# Designing a minibinder for a Micrococcaceae glutaredoxin family protein

The target is a glutaredoxin family protein from Micrococcaceae.

Target sequence: MTASVLEAPANTSAGSDFTLEIYSKPACVQCGAAHRKARKNGIVFVDARLHEDNELNQEAVRELGISLGVASAPLCIIRAADGTITDSWGGFNPGKMDEWADRLPMTPEAAAKKAAEIAAASTELLAA

Starting binder sequence: SEMEELIRQLKELAKLVEENPKDPEIQEEGQRRFLDIIDRLDDIQDDSGDEEEEITVIFYQEDDGGLTKETFVYRVKHPG

Backbone model:
């Protein structure tokens, strides 16, 4: 029974272990909702805009969505550090975004705001 | 409550957008206001309410093939 050996050494401490990629298209309200939520919460993500990004292979993205069973924009992908797709969904899914938020990279501004909120909550606890 | 007011506004917006499929100013403004409202609902919708409500908004866009629609179903939990 050797099936679990490869899982143990996956940890590296260089930063977040996961990356959120959001593949969007023009005239897509759900894409806008996903972008706004990610930016509001200070989540760093790969902003992959179909038809606007010359380096983006649109047919490959479409085929990837089909292989993942994702039928609606935006195509959202969580990748592990080794490139493995760990999760995926289509459309605006705030529940999925919330599920992953603590495991994704955070902007410096969001990190500072969160630290200030923790300090304020500690003050409230002492006042009890 | 703020949640009840935001949900009311969302429903009024849904009706406005759905009734004006070929008005680009209403579609553009409707999308903007819709996103603003759900941003606020996302901020205050942090507890598990007793009742889940689905609000459907149909947005329209003119393109080369005519009138295209996008159906956005938003789910909100509130205390009832």
């Amino acid at each position: 029974m050797t099936a679990s050996v490869l899982e143990a050494p996956a940890n590296t401490s260089a930063g977040s272990d996961f990356t959120l990629e959001i593949y969007s298209k023009p005239a897509c309200v759900q894409c806008g909702a996903a972008h706004r939520k990610a930016r509001k919460n200070g989540i760093v993500f790969v902003d992959a805009r179909l038809h606007e990004d010359n380096e983006l292979n649109q047919e490959a993205v479409r085929e990837l969505g089909i292989s993942l069973g994702v039928a609606s924009a935006p195509l959202c992908i969580i990748r592990a550090a080794d490139g493995t797709i760990t999760d995926s969904w289509g459309g605006f899914n705030p529940g999925k975004m919330d599920e992953w938020a603590d495991r994704l990279p955070m902007t410096p501004e969001a990190a500072a705001k969160k630290a200030a909120e923790i300090a304020a909550a500690s003050t409230e606890l002492l006042a009890a | 409550s703020e949640m009840e007011e935001l949900i009311r506004q969302l429903k009024e917006l849904a009706k406005l957008v759905e009734e004006n499929p070929k008005d680009p100013e209403i579609q553009e403004e409707g999308q903007r206001r819709f996103l603003d409202i759900i941003d606020r609902l996302d901020d205050i919708q942090d507890d598990s309410g007793d009742e889940e409500e689905e609000i459907t908004v149909i947005f329209y866009q003119e393109d080369d093939g005519g009138l295209t629609k996008e159906t956005f179903v938003y789910r909100v939990k509130h205390p009832g």

None of these binders has been made or tested, so all structures and binding effects are computed predictions.

## The face of helix 2

Q: In the starting design, which is the first parent, binder D36 and D39 form salt bridges with target R36. D39 also rests against that arginine and makes a backbone hydrogen bond to target K40. Would D36W/D39Q likely compromise the binder's hold?

A: Yes, the predicted hold is far weaker. The variant cannot be placed reliably on the target, so its contacts are unknown. Removing two negative charges opposite a positive patch is a likely cause, though neither change is tried alone.

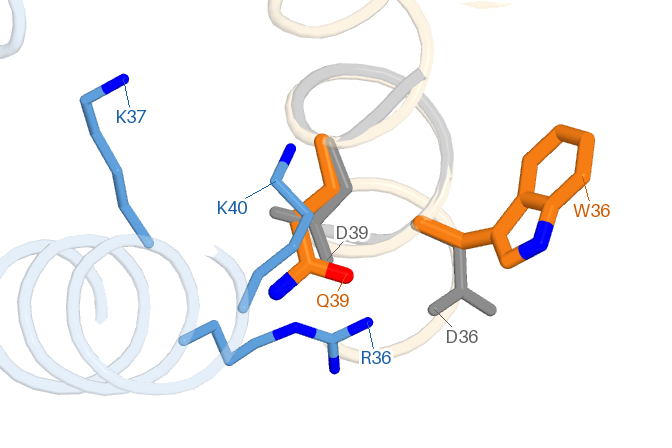
D36W/D39Q laid onto the parent's pose near target R36, K37 and K40, with old side chains gray, new ones orange and target residues blue. Here and below, any dashes link polar atoms that lie close in one sampled model; a bond that most other predictions lack is treated as absent in the text.

Q: Binder L35 lies against target V29, A33 and R36. Would L35E be considered an affinity-maturing change?

A: No, predicted affinity erodes severely. No dependable bound arrangement emerges. Although target R36 is positive, a glutamate here would probably have to shed water beside nonpolar V29 and A33, a cost that leucine avoids.

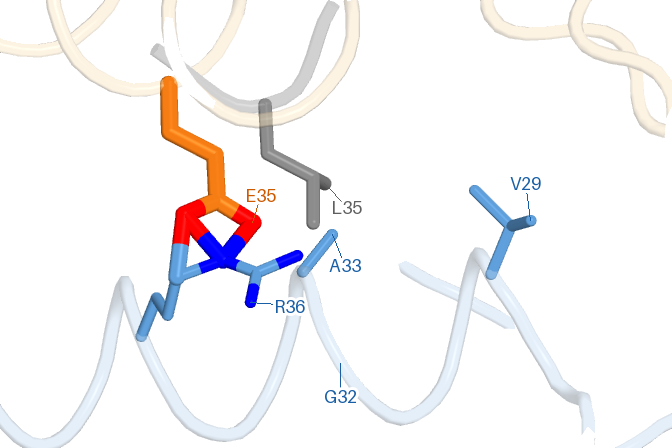
L35E beside target V29, G32, A33 and R36.

Q: Binder D42 forms salt bridges with target K37 and K40 and sits near the like charge of target D98. Is D42E affinity-enhancing, affinity-reducing or neutral?

A: It is predicted to be affinity-enhancing, and this variant becomes the parent. E42 keeps the K37 bridge, loses the K40 bridge and remains near D98, but now touches target P94. The extra methylene probably lets it reach the proline while still pairing with a lysine.

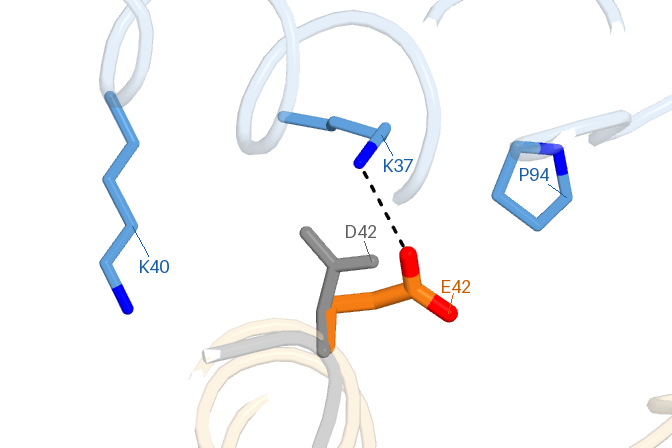
D42E with target K37, K40 and P94.

Q: Binder Q31 touches target V29. Does binding get worse or better with Q31E?

A: Most likely neither, by the prediction, and the parent keeps Q31. E31 still touches V29, which suggests that a side chain of similar shape serves here with or without a negative charge.

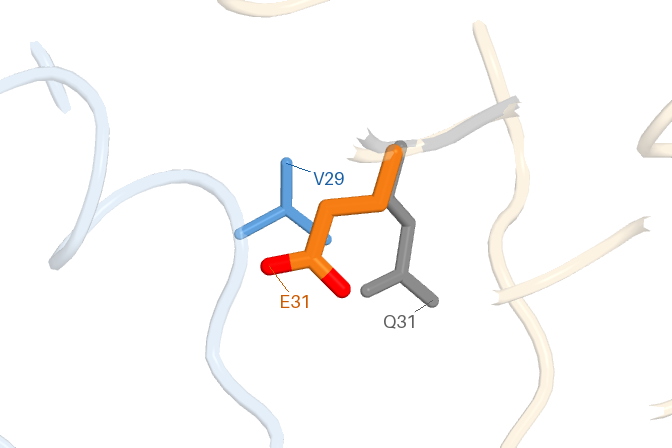
Q31E next to target V29.

## The strands and a loop

Q: Binder F72, on strand 2, contacts target V29, Q30, A33 and F92. Would F72L leave the design binding any differently from the parent?

A: Yes, it is expected to bind more weakly. L72 reaches V29 and Q30 but not A33 or F92, and binder F34 takes over from L35 against V29. Losing the broad ring may matter in this setting, though the lost contacts need not be the whole explanation.

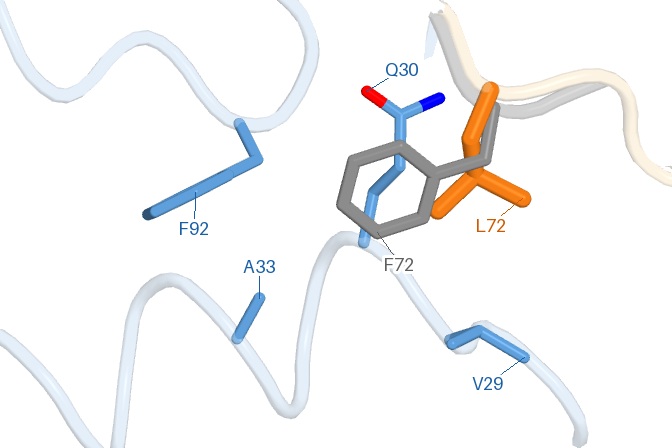
F72L among target V29, Q30, A33 and F92.

Q: Binder F34, on helix 2, has no lasting target contact in the parent, while F72 spans target V29, Q30, A33 and F92. If I introduce F34V/F72M, does binding go down?

A: No, predicted binding holds steady, and the parent stays. V34 has no lasting contact either, and M72 touches only Q30. Binder E70 gains a hydrogen bond to target Q30, while binder L35 loses contact with target G32. The new bond may offset the losses, but the two changes cannot be judged separately.

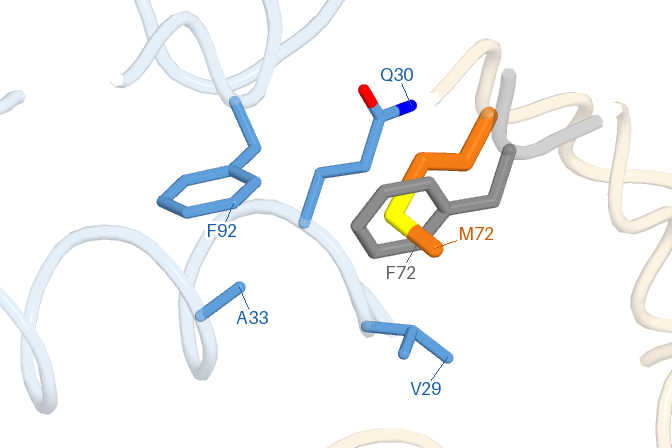
F72M with target V29, Q30, A33 and F92.

Q: Binder Q61, on strand 1, touches target A27, and F72 still covers target V29, Q30, A33 and F92. Would Q61H/F72I likely compromise the hold on the target?

A: Unlikely; the modelled hold tightens, and the parent now carries D42E/Q61H/F72I. H61 keeps the A27 contact and adds a hydrogen bond to its backbone. I72 touches V29 and Q30, binder F34 gains contact with V29, and binder T71 loses a backbone hydrogen bond to Q30. Since I72 reaches the same residues as the unfavorable L72, the histidine's bond is a plausible source of the gain. Isoleucine also tends to suit strands, however, and neither change is isolated.

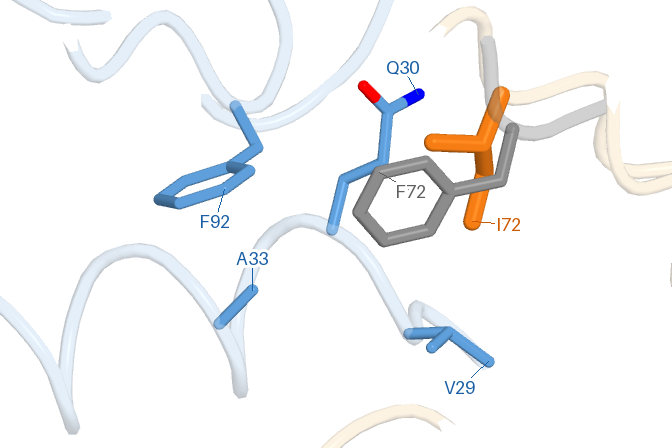
F72I with target V29, Q30, A33 and F92.

Q: Binder Q45 and D47 sit in a loop and make no consistent contact with the target. Would Q45K/D47P count as affinity-maturing?

A: No, computed affinity stays flat, and the changes are not kept. K45 forms a salt bridge with target D98 but also approaches the positive target K37, so attraction and repulsion may cancel. P47 makes no consistent contact.

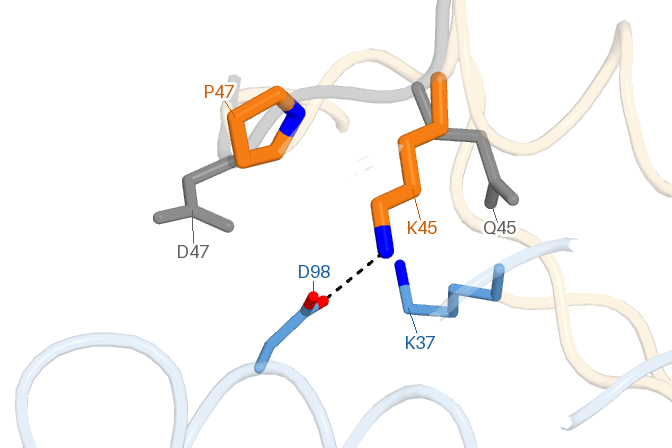
Q45K/D47P and target K37 and D98.

Q: Binder F59, on strand 1, leans on target V29. Binder E70, on strand 2, touches target C28 and V29 and hydrogen-bonds to the backbone of V29 and Q30. Is F59M/E70D affinity-enhancing, affinity-reducing or neutral?

A: It is predicted to be strongly affinity-reducing. M59 still meets V29, but D70 is left with a hydrogen bond to Q30 and none of the backbone bonds. V29 and Q30 lie at the start of a target helix, where exposed backbone NH groups typically welcome a carboxylate. Aspartate may be too short to reach them, although F59M could also contribute.

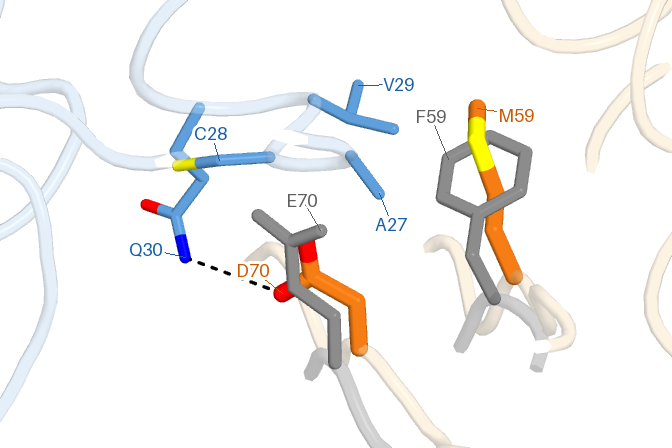
F59M/E70D beside target A27, C28, V29 and Q30.

Q: Binder Y74, on strand 2, rests against F92 in a target loop. Does Y74M make binding worse or better?

A: Worse, according to the prediction. M74 still touches F92, and binder L35 gains a backbone hydrogen bond to target R36, so lost contacts do not explain the decline. A flexible methionine may simply fit against the target's ring less well than tyrosine does.

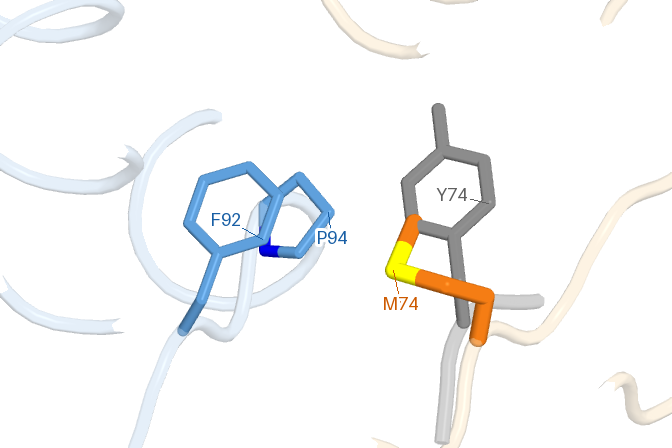
Y74M near target F92 and P94.

## Across the helix and the sheet

Q: Binder D43, on helix 2, forms a salt bridge with target K40, and binder F59 touches target V29. Would D43E/F59Y bind any differently from the parent?

A: Yes, modelled binding is weaker. E43 keeps the bridge and also lies against K40, while Y59 stays on V29. The contacts offer no clear reason. A hydroxyl near a nonpolar surface or a more flexible acid could each carry a cost.

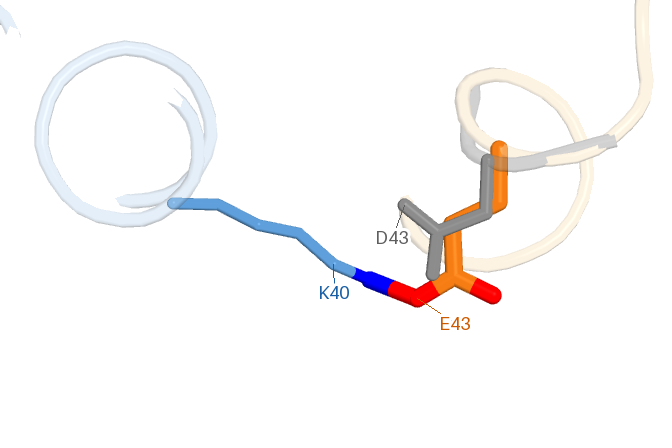
D43E opposite target K40.

Q: In the parent, binder L35 contacts target A33 and R36, while E42 pairs with target K37 and touches P94, close to D98. If I introduce L35V/E42D, does binding go down?

A: Yes, predicted binding drops sharply. V35 retains only R36. D42 lies against K37, keeps that bridge and stays near D98, but loses P94. Binder D39 gains contact and a salt bridge with target K40. Undoing the favorable D42E probably explains part of the drop, and valine, shorter and less suited to helices than leucine, may add to it.

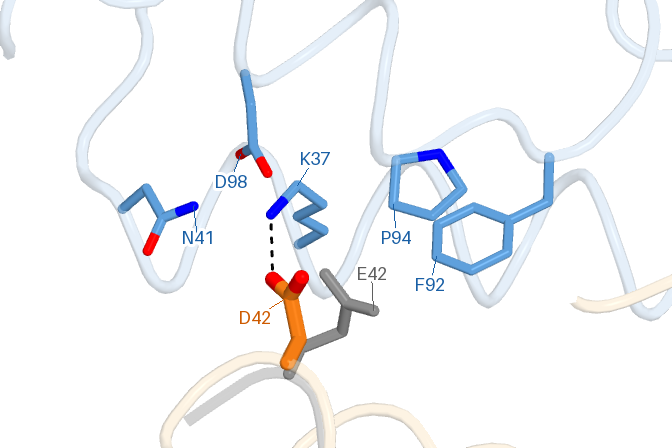
E42D among target K37, N41, F92, P94 and D98.

Q: Binder H61 touches target A27 and bonds to its backbone, while E70 touches target C28 and V29 and bonds to the backbone of V29 and Q30. Would H61D/E70Q likely compromise the hold?

A: Yes, the computed hold loosens greatly. D61 has no persistent target contact. Q70 touches V29 and bonds to the backbone of A27 and V29, giving up C28 and Q30. A neutral amide probably suits the start of the target helix less well than a carboxylate, but the loss of the histidine may matter too.

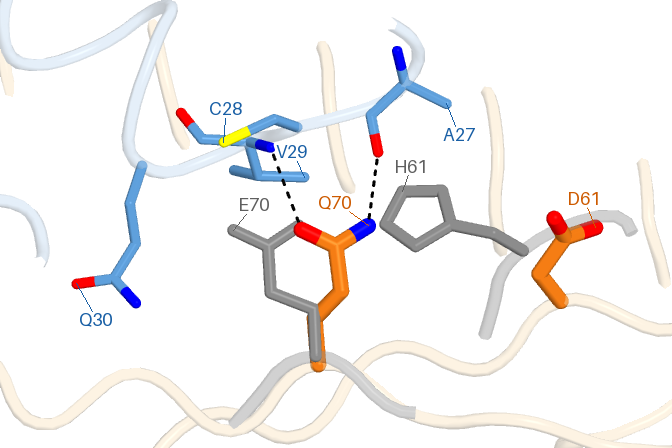
H61D/E70Q with target A27, C28, V29 and Q30.

Q: Binder D43 pairs with target K40, and F59 sits against target V29. Would D43Y/F59W be considered affinity-maturing?

A: No, it is predicted to erode affinity badly. Y43 loses the salt bridge and finds no stable partner, while W59 still touches V29. The missing charge, crowding by the larger ring, or both could be responsible.

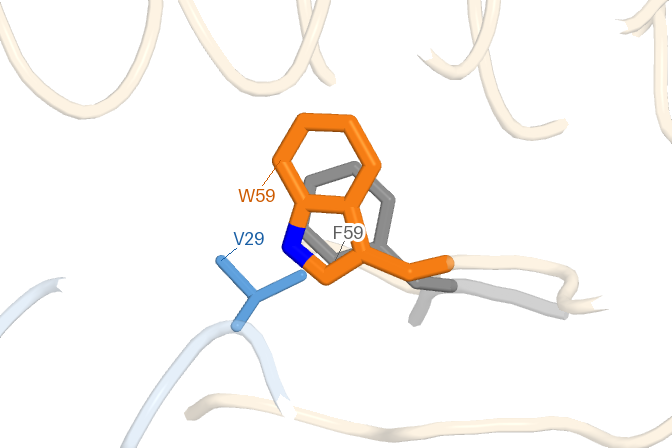
F59W against target V29.

Q: Binder Y74 contacts target F92. Is Y74F best classified as affinity-enhancing, affinity-reducing or neutral?

A: Affinity-reducing, in the prediction. F74 only grazes F92. Binder D39 trades its salt bridge with target R36 for contact and a bridge with K40, and binder L35 gains a backbone hydrogen bond to R36. With both methionine and phenylalanine falling short, the tyrosine hydroxyl may help seat the side chain, although no hydrogen bond from it to the target is seen.

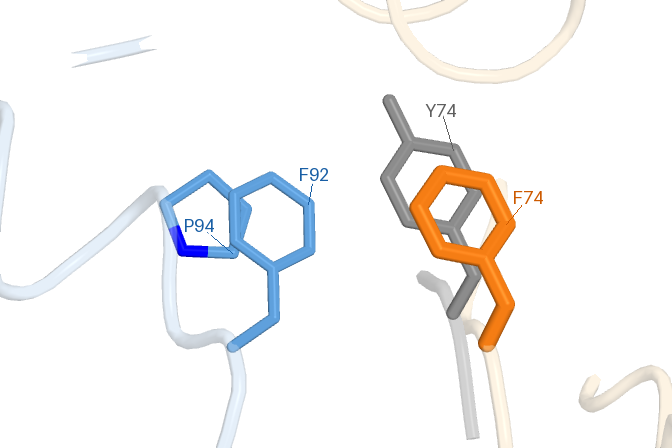
Y74F near target F92 and P94.

Q: Binder E70 lies against target C28 and V29 and bonds to the backbone of V29 and Q30. Would E70D alone leave the design binding any differently from the parent?

A: Yes, it is expected to bind far more weakly. D70 again has only a hydrogen bond to Q30. Binder H61 also loses its contact and bond with target A27, and binder E42 leaves target P94. Removing one methylene is thus enough for a large loss without F59M, and the distant effects suggest that E70 helps position the whole binder.

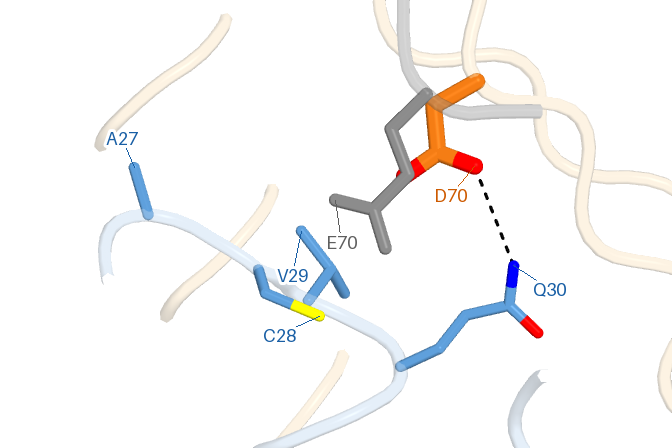
E70D beside target A27, C28, V29 and Q30.

Q: Binder Q31 touches target V29, and E42 bridges to target K37 and touches P94, near D98. If I introduce Q31N/E42L, does binding go down?

A: Yes, modelled binding drops. N31 still touches V29, and L42 nestles against target K37, F92 and P94. Leucine removes the like charge near D98 but also the salt bridge, which may be the greater loss. The shorter side chain at position 31 could share the blame.

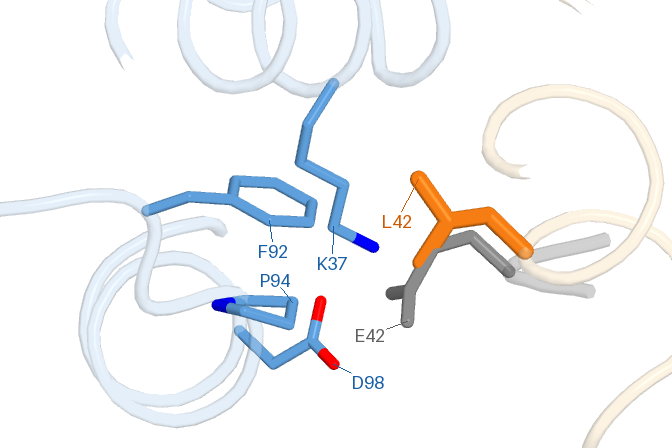
E42L among target K37, F92, P94 and D98.

Q: Binder I38, on helix 2, contacts target F92, while E70 touches target C28 and V29 and bonds to the V29 and Q30 backbone. Would I38Y/E70D likely compromise the hold?

A: Yes, the predicted hold is much weaker. No trustworthy bound structure is obtained. E70D is already very damaging alone, so the part played by the bulkier Y38 is uncertain.

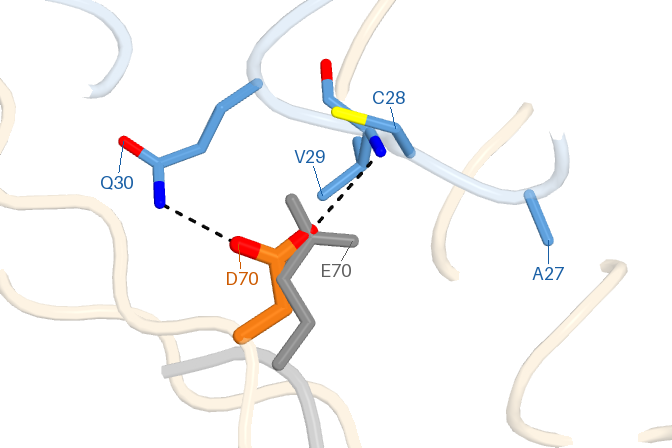
E70D, from I38Y/E70D, with target A27, C28, V29 and Q30.

## The whole interface

The best design overall carries D42E/Q61H/F72I. It is predicted to bind better than the starting design, and its interface is modelled with confidence.

Final binder sequence: SEMEELIRQLKELAKLVEENPKDPEIQEEGQRRFLDIIDRLEDIQDDSGDEEEEITVIFYHEDDGGLTKETIVYRVKHPG

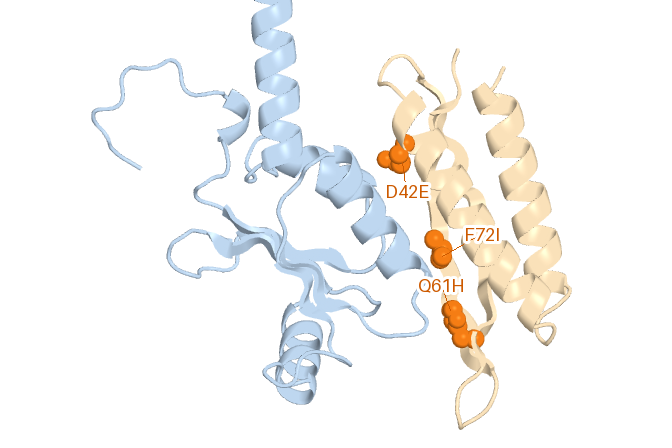
The final complex, with the target pale blue, the binder pale orange and the side chains changed by D42E/Q61H/F72I as orange spheres.

At target residues A27 to Q30, the predictions favor side chains that hydrogen-bond to the backbone. Glutamate at binder position 70 is the clearest requirement, apparently for its reach and perhaps for its charge. Histidine at 61 is favored together with isoleucine at 72.

Around target V29, A33 and F92, they favor a largely nonpolar surface, supplied by binder F34, L35, I38, F59, I72 and Y74. Single changes support leucine at 35 and tyrosine at 74, whereas the case for phenylalanine at 59 rests on paired changes. Binder position 31 accepts glutamine or glutamate, and the loop tolerates Q45K/D47P without benefit.

Opposite target R36, K37 and K40, they favor acids at binder positions 36, 39, 42 and 43. Only position 42 is varied alone, and there glutamate, which reaches both K37 and P94 on the target, outperforms aspartate.

The predictions argue against shortening binder E70, placing an acid at 35, stripping negative charge from helix 2, replacing Y74 with methionine or phenylalanine, or introducing F72L on its own.